Side-chain changes in a nanobody designed against ComFB

The target is late competence development protein ComFB from Methylococcaceae: MSNINNYYERLVVDQLWSMAQKSKEPLPQDFIDDVACLALNRLPACYVRSMVDKSSYITDQAYQEMENAVAEAINQAIEQVRLNPRGQRD

The starting nanobody, numbered sequentially along its chain, is: QVQLVESGGGLVQAEGSLRLSCLVSGDIDYIYAMGWYRQAPGKQREFVARIYDNGNTTYADSVRGRFTISKDNSKKTLYLQMGSLQPEDTAVYYCRLLTWEIYWGQGTQVTVSS

Co-folded model of the target and the binder:
Amino acid sequence: MSNINNYYERLVVDQLWSMAQKSKEPLPQDFIDDVACLALNRLPACYVRSMVDKSSYITDQAYQEMENAVAEAINQAIEQVRLNPRGQRD
Amino acid sequence: QVQLVESGGGLVQAEGSLRLSCLVSGDIDYIYAMGWYRQAPGKQREFVARIYDNGNTTYADSVRGRFTISKDNSKKTLYLQMGSLQPEDTAVYYCRLLTWEIYWGQGTQVTVSS
């Protein structure tokens, strides 16, 4: 869907990309992907037709709430992946 | 070995102020953000404030305007300046590093009397 975007997906991917670029050690892509999936599944859907228009309409407070929700979702996802490695998730 | 040590908690009267500190030690990967959380008796741990590596801050609505998060990278210390304290701010306050690893402090008790 070239004209439909998930605003939370963009925020999650951007934050994870930034964290991965600054890590001292390379992280396995499977780990990053697992974290991304688990984080997104903890966040509500937020579909938009334009990322620019959405960013123009949100108040600073609403953006901070979304940013916090993203950070918390990523934290919980990292904990879940770390405490339940792939071979133990069933 | 990574350690987070919170300090600065205590008993204070309503409308009072406290400054919490969290000293970070050990060999740590890059820290993209640092945060304060709190847990009152019988409640789940909740977000209070976060500061990112670029200096941007976010606050829970319940503390916005009363609390200020800051950091001193040279001292590896995270701070929370708490003003206009109310009894509902009573909790154990924890610091946490936001990184690819799981790091929590031991907590410091803040008690606000009416």

Every structure and binding effect described here is predicted by computation, and none is measured in the laboratory.

The first trial, Y30G in CDR1, scores about level with the starting design, which remains the parent sequence. The tyrosine rests against target K22, whereas glycine only grazes K22 and S23, and binder W104 loses its hydrogen bond to target E79. The tyrosine apparently contributes little overall.

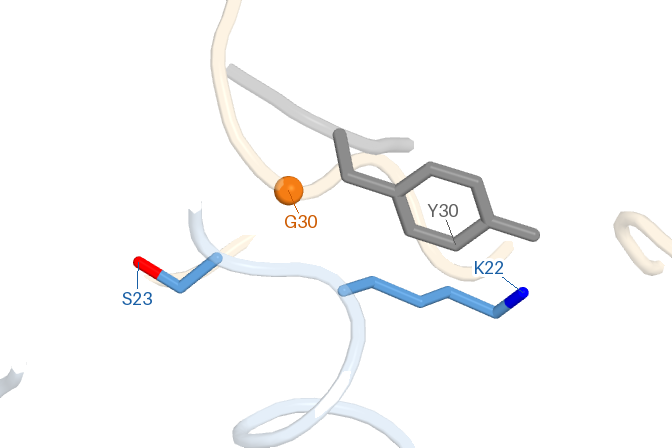
Y30G beside target K22 and S23, with the old side chain in gray, the new in orange and target residues in blue. Each close-up shows one of several predicted models, with close polar atoms joined by dashes; the text follows the consensus of the predictions, so the two can differ.

I102E, in CDR3, is predicted to diminish binding and is discarded. The isoleucine lies against target E79 and R82. The glutamate variant cannot be placed reliably, so repulsion from E79 is only a possible explanation.

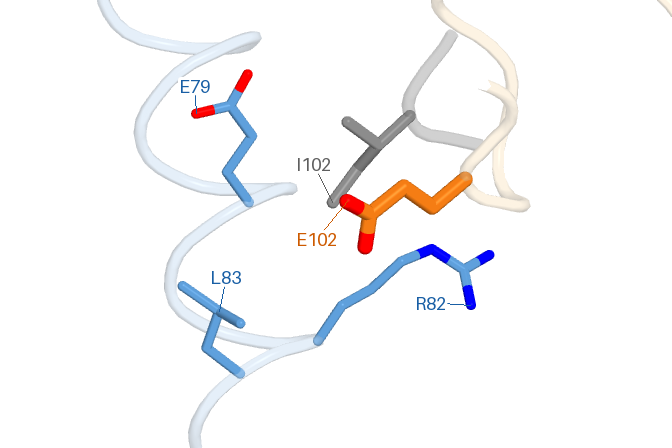
I102E with target E79, R82 and L83.

The CDR2 edit N56Y scores far above the parent sequence and is carried forward. Asparagine has no stable partner, while the larger tyrosine reaches target N68 and E72, plausibly covering more of the helical surface. Binder Y30, Y32 and R50 also gain contacts with target M19, I74 and N75, respectively, as framework Y37 and F47 release target E72 and N68. The benefit may therefore extend beyond the ring itself.

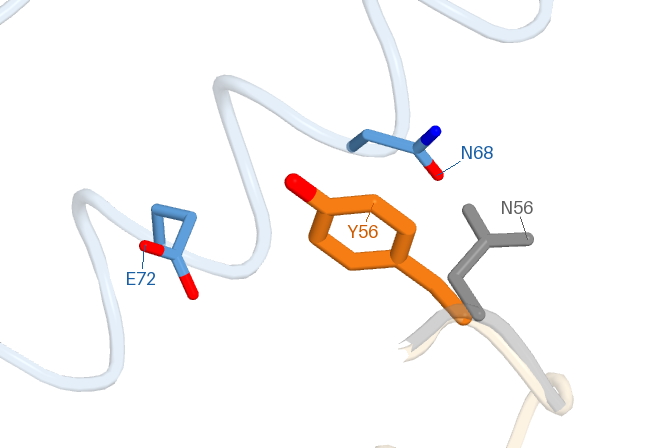
N56Y with target N68 and E72, the old binder superimposed on the new pose.

At the same position, Y56F scores below the new parent sequence, so tyrosine stays. Phenylalanine keeps the contact with target N68 but loses E72. The two side chains differ only by a hydroxyl, which seems to suit this polar patch, although no hydrogen bond from it is modelled.

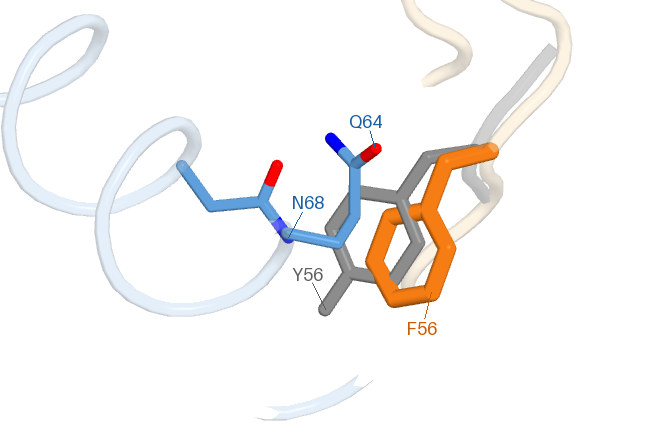
Y56F with target Q64 and N68, the old binder overlaid on the new pose.

Y32F+T99N+I102L, spanning CDR1 and CDR3, is predicted to boost binding, and all three edits enter the parent sequence. F32 gives up tyrosine's hydrogen bond to target Q15 but stays on the nonpolar patch of M19, A71 and I74. N99 brushes target M19 as well as I78, and L102 preserves the contacts with target E79 and R82. Elsewhere, binder W100 gains target A20 and I32, while binder D53 loses its salt bridge to target K22. No single edit can be credited.

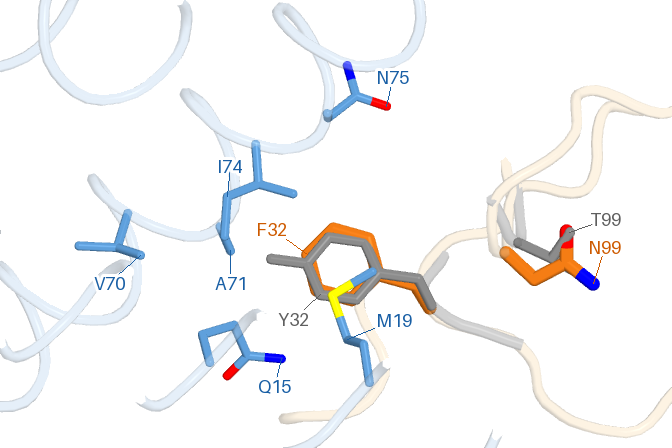
Y32F and T99N with target Q15, M19, V70, A71, I74 and N75.

The CDR2 combination Y52H+D53P+T58S scores far below the parent sequence and is dropped. H52 retains tyrosine's contacts with target A71, E72 and N75 and adds a hydrogen bond to N75, while S58 gains one to target E72. P53 loses a faint contact with target K22. In CDR1, the salt bridge to target K24 passes from D27 to D29, which loses other contacts. Proline may strain the loop, but the edits cannot be separated, and the new hydrogen bonds evidently do not offset the cost.

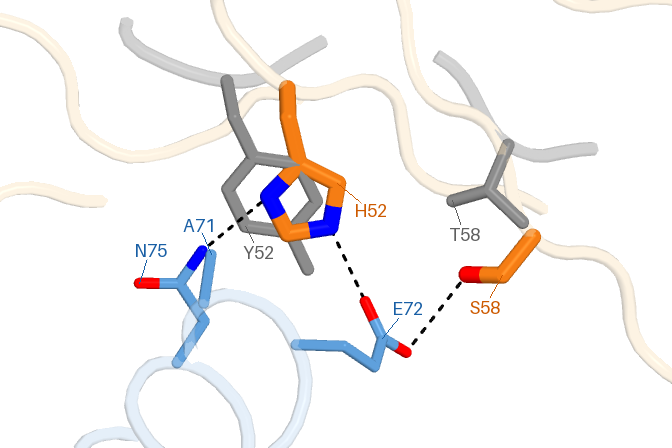
Y52H and T58S with target A71, E72 and N75.

E101Q, in CDR3, leaves predicted binding about the same and is not adopted. A salt bridge with target R82 gives way to a glancing contact, suggesting that this charge pair is dispensable.

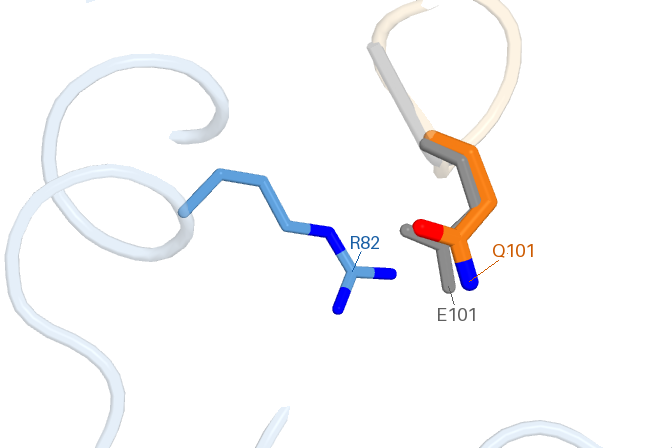
E101Q beside target R82.

In CDR1, D27T scores on a par with the parent sequence, which stands. Aspartate forms a salt bridge with target K24, which threonine scarcely reaches. Such pairs often yield little at a protein surface, where water competes for both charges.

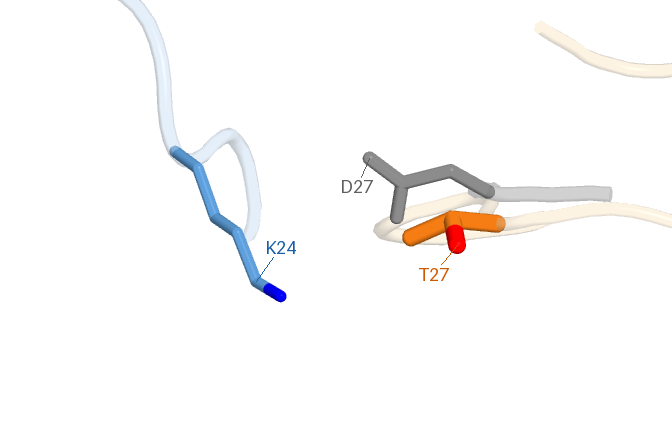
D27T beside target K24.

Y30L makes no appreciable difference to predicted binding and is set aside. Leucine lies against target M19 and K22 just as tyrosine does, so an aliphatic side chain seems able to stand in for it.

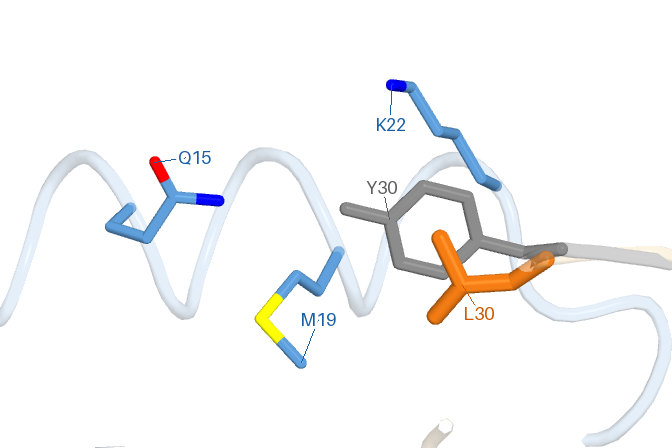
Y30L with target Q15, M19 and K22.

With Y30F, the design scores above the parent sequence and replaces it. Phenylalanine keeps target M19 and K22 and adds S23. Binder D53 regains its salt bridge to target K22, and binder W100 gains a hydrogen bond to target S23 while exchanging contact with I32 for I78. Since glycine and leucine merely match tyrosine, the gain may reflect the particular fit of a ring without a hydroxyl.

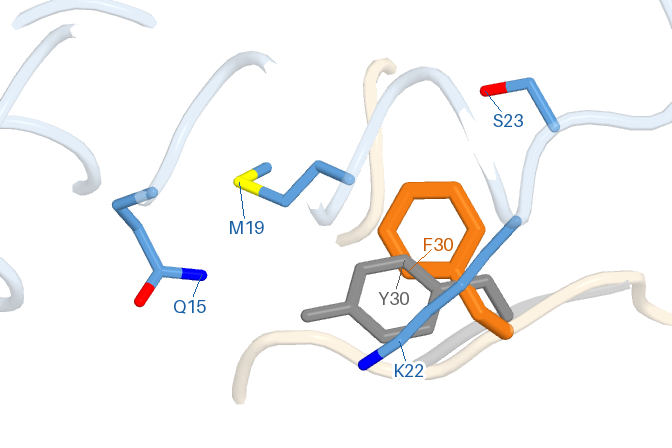
Y30F with target Q15, M19, K22 and S23.

The reversion L102I scores about even with the parent sequence, and leucine is retained. Both isomers contact target E79 and R82. Leucine here also reaches target L83, but losing that contact, along with the hydrogen bond from binder R50 to target N75, appears to cost little.

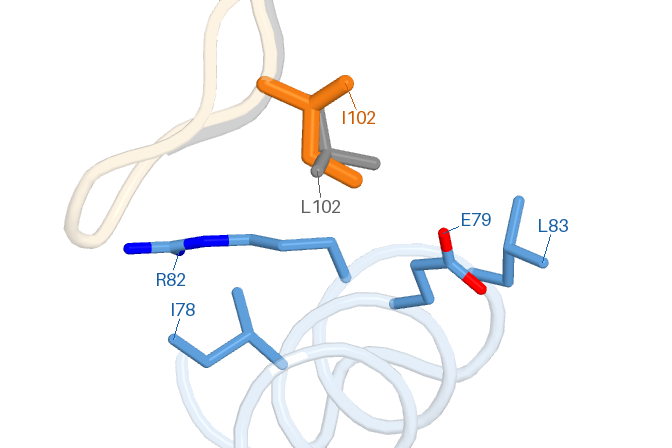
L102I with target I78, E79, R82 and L83.

Y52R is predicted to diminish binding sharply and is rejected. Tyrosine lies across target A71, E72 and N75 and hydrogen-bonds to E72, whereas arginine pairs with target E67 in a shifted pose. Binder F32 loses target A71 and I74, and framework Y37 switches from target E79 to E72. The new salt bridge seems a poor exchange for the packing of both aromatic rings.

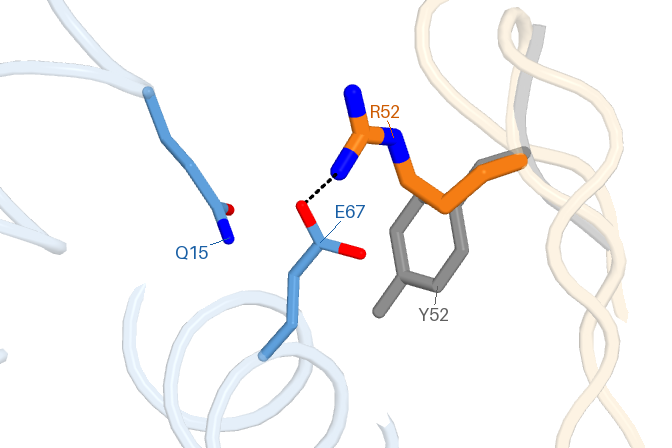
Y52R with target Q15 and E67, the old binder superimposed on the new pose.

D53E scores much like the parent sequence, which keeps its aspartate. The longer acid preserves the salt bridge with target K22 and adds a hydrogen bond to target Q15, with no evident return.

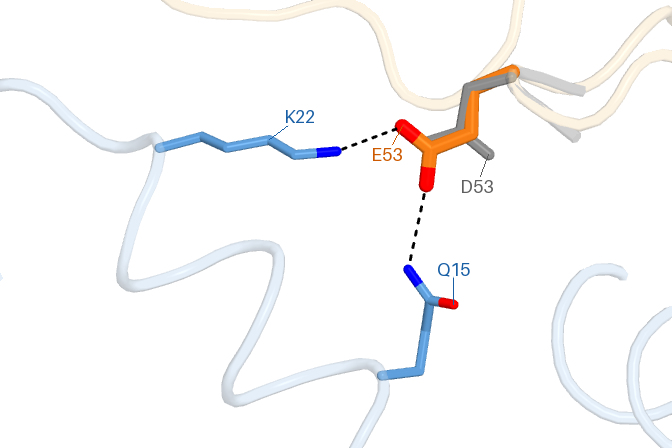
D53E with target Q15 and K22.

F30L+N54H+N99T, with an edit in each CDR, scores far below the parent sequence and is not kept. L30 holds target M19 and K22 but loses S23, and binder W100 loses its hydrogen bond to that serine. H54 hydrogen-bonds to target N68 as asparagine does, and T99 only skims target I78. Removing F30 plausibly contributes, but these modest contact changes do not explain so large a fall or single out one edit.

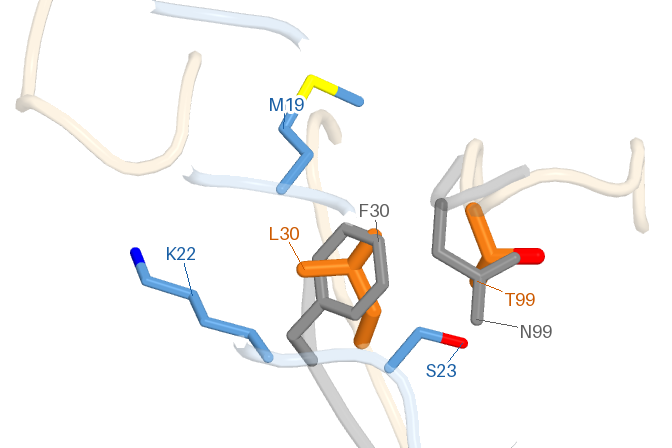
F30L and N99T with target M19, K22 and S23.

Predicted binding holds steady with D27S, and the parent sequence is unchanged. Like threonine, serine reduces the salt bridge with target K24 to a marginal contact.

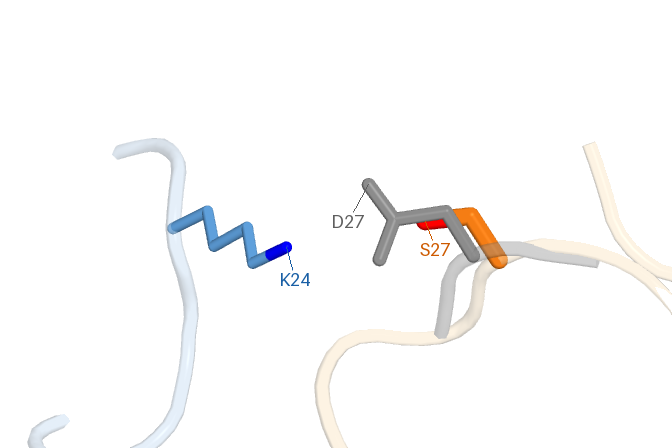
D27S beside target K24.

The CDR1 edit F32D is predicted to diminish binding greatly, so phenylalanine remains. Its ring sits among target Q15, M19, A71 and I74, while aspartate hardly meets M19 and K22. Binder R50 and Y52 also lose interactions with target N75, and binder D53 its salt bridge to target K22. A short, charged side chain probably cannot cover this largely nonpolar patch and is costly to bury there.

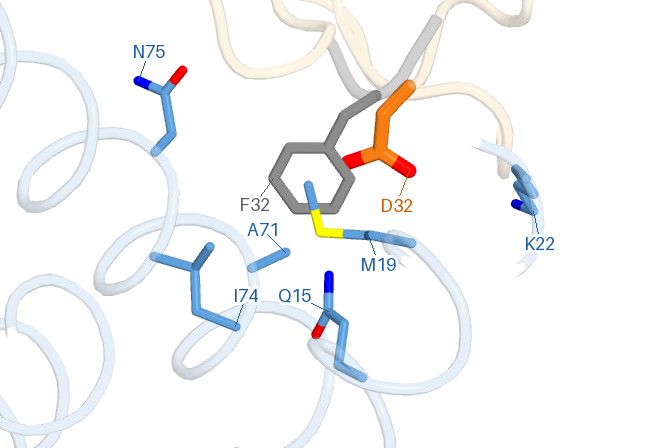
F32D with target Q15, M19, K22, A71, I74 and N75.

T58N, in CDR2, roughly ties with the parent sequence and is not carried forward. Both residues rest against target E72, and the hydrogen bond that asparagine adds may simply replace one with water.

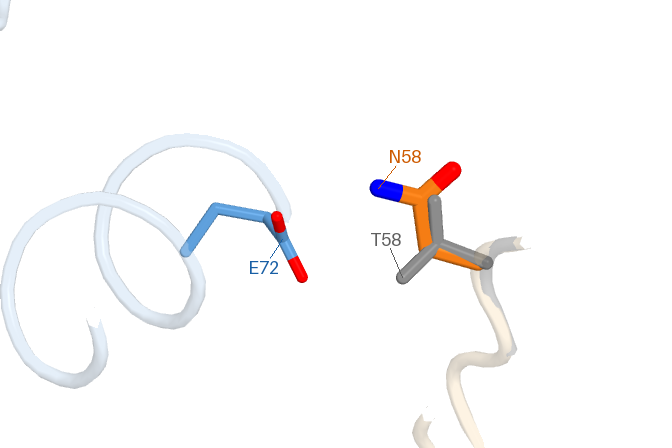
T58N beside target E72.

D27Q scores close to the parent sequence, leaving aspartate in place. Glutamine makes only slight contact with target K24, so three different neutral residues give up the salt bridge without a clear penalty.

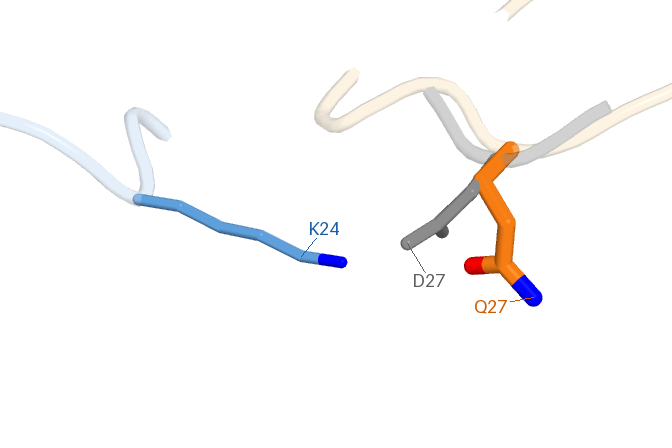
D27Q beside target K24.

With Y56K, the design scores far below the parent sequence and is discarded. Tyrosine's contacts with target N68 and E72 are replaced by a salt bridge to E67. The pose shifts, and binder F32 leaves target A71 and I74. The resemblance to Y52R suggests that a long, positive side chain at either position draws CDR2 toward target E67 at the expense of packing elsewhere.

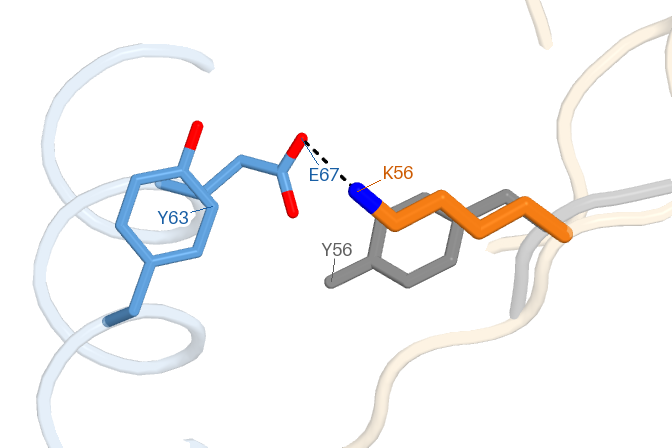
Y56K with target Y63 and E67, the old binder overlaid on the new pose.

The best design carries Y30F+Y32F+N56Y+T99N+I102L, scores far above the starting nanobody and has a confidently predicted interface. Its sequence is: QVQLVESGGGLVQAEGSLRLSCLVSGDIDFIFAMGWYRQAPGKQREFVARIYDNGYTTYADSVRGRFTISKDNSKKTLYLQMGSLQPEDTAVYYCRLLNWELYWGQGTQVTVSS

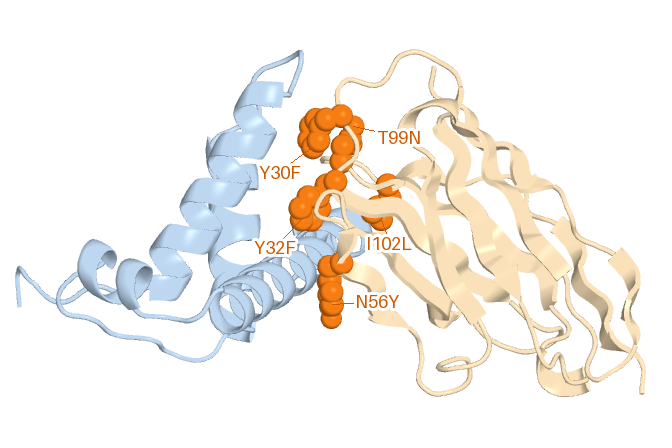
The whole final complex, with the target in pale blue, the binder in pale orange and side chains that differ from the start as orange spheres.

Against ComFB, the predictions favor aromatic side chains matched to the surface beneath them. In CDR2, tyrosines at 52 and 56 suit the mostly polar stretch of target N68, A71, E72 and N75, and the hydroxyl matters at 56. In CDR1, phenylalanine is preferred at 30, against target M19, K22 and S23. A ring at 32 covers target M19, A71 and I74, although its change from tyrosine to phenylalanine is never tested alone. Binder position 102 accepts either leucine or isoleucine. Binder W100, among target L16, M19, A20, L27, F31 and I78, and binder R50 and R96, which both pair with target E79, also look central in the model, but no trial edits them.

The predictions disfavor acids at binder positions 32 and 102, arginine at 52 and lysine at 56. They are largely indifferent to the salt bridges from binder D27 and E101 and to extra hydrogen bonds from positions 53 and 58. What they favor is a binder that keeps its rings seated on the target helices and does not trade that packing for a new charge pair.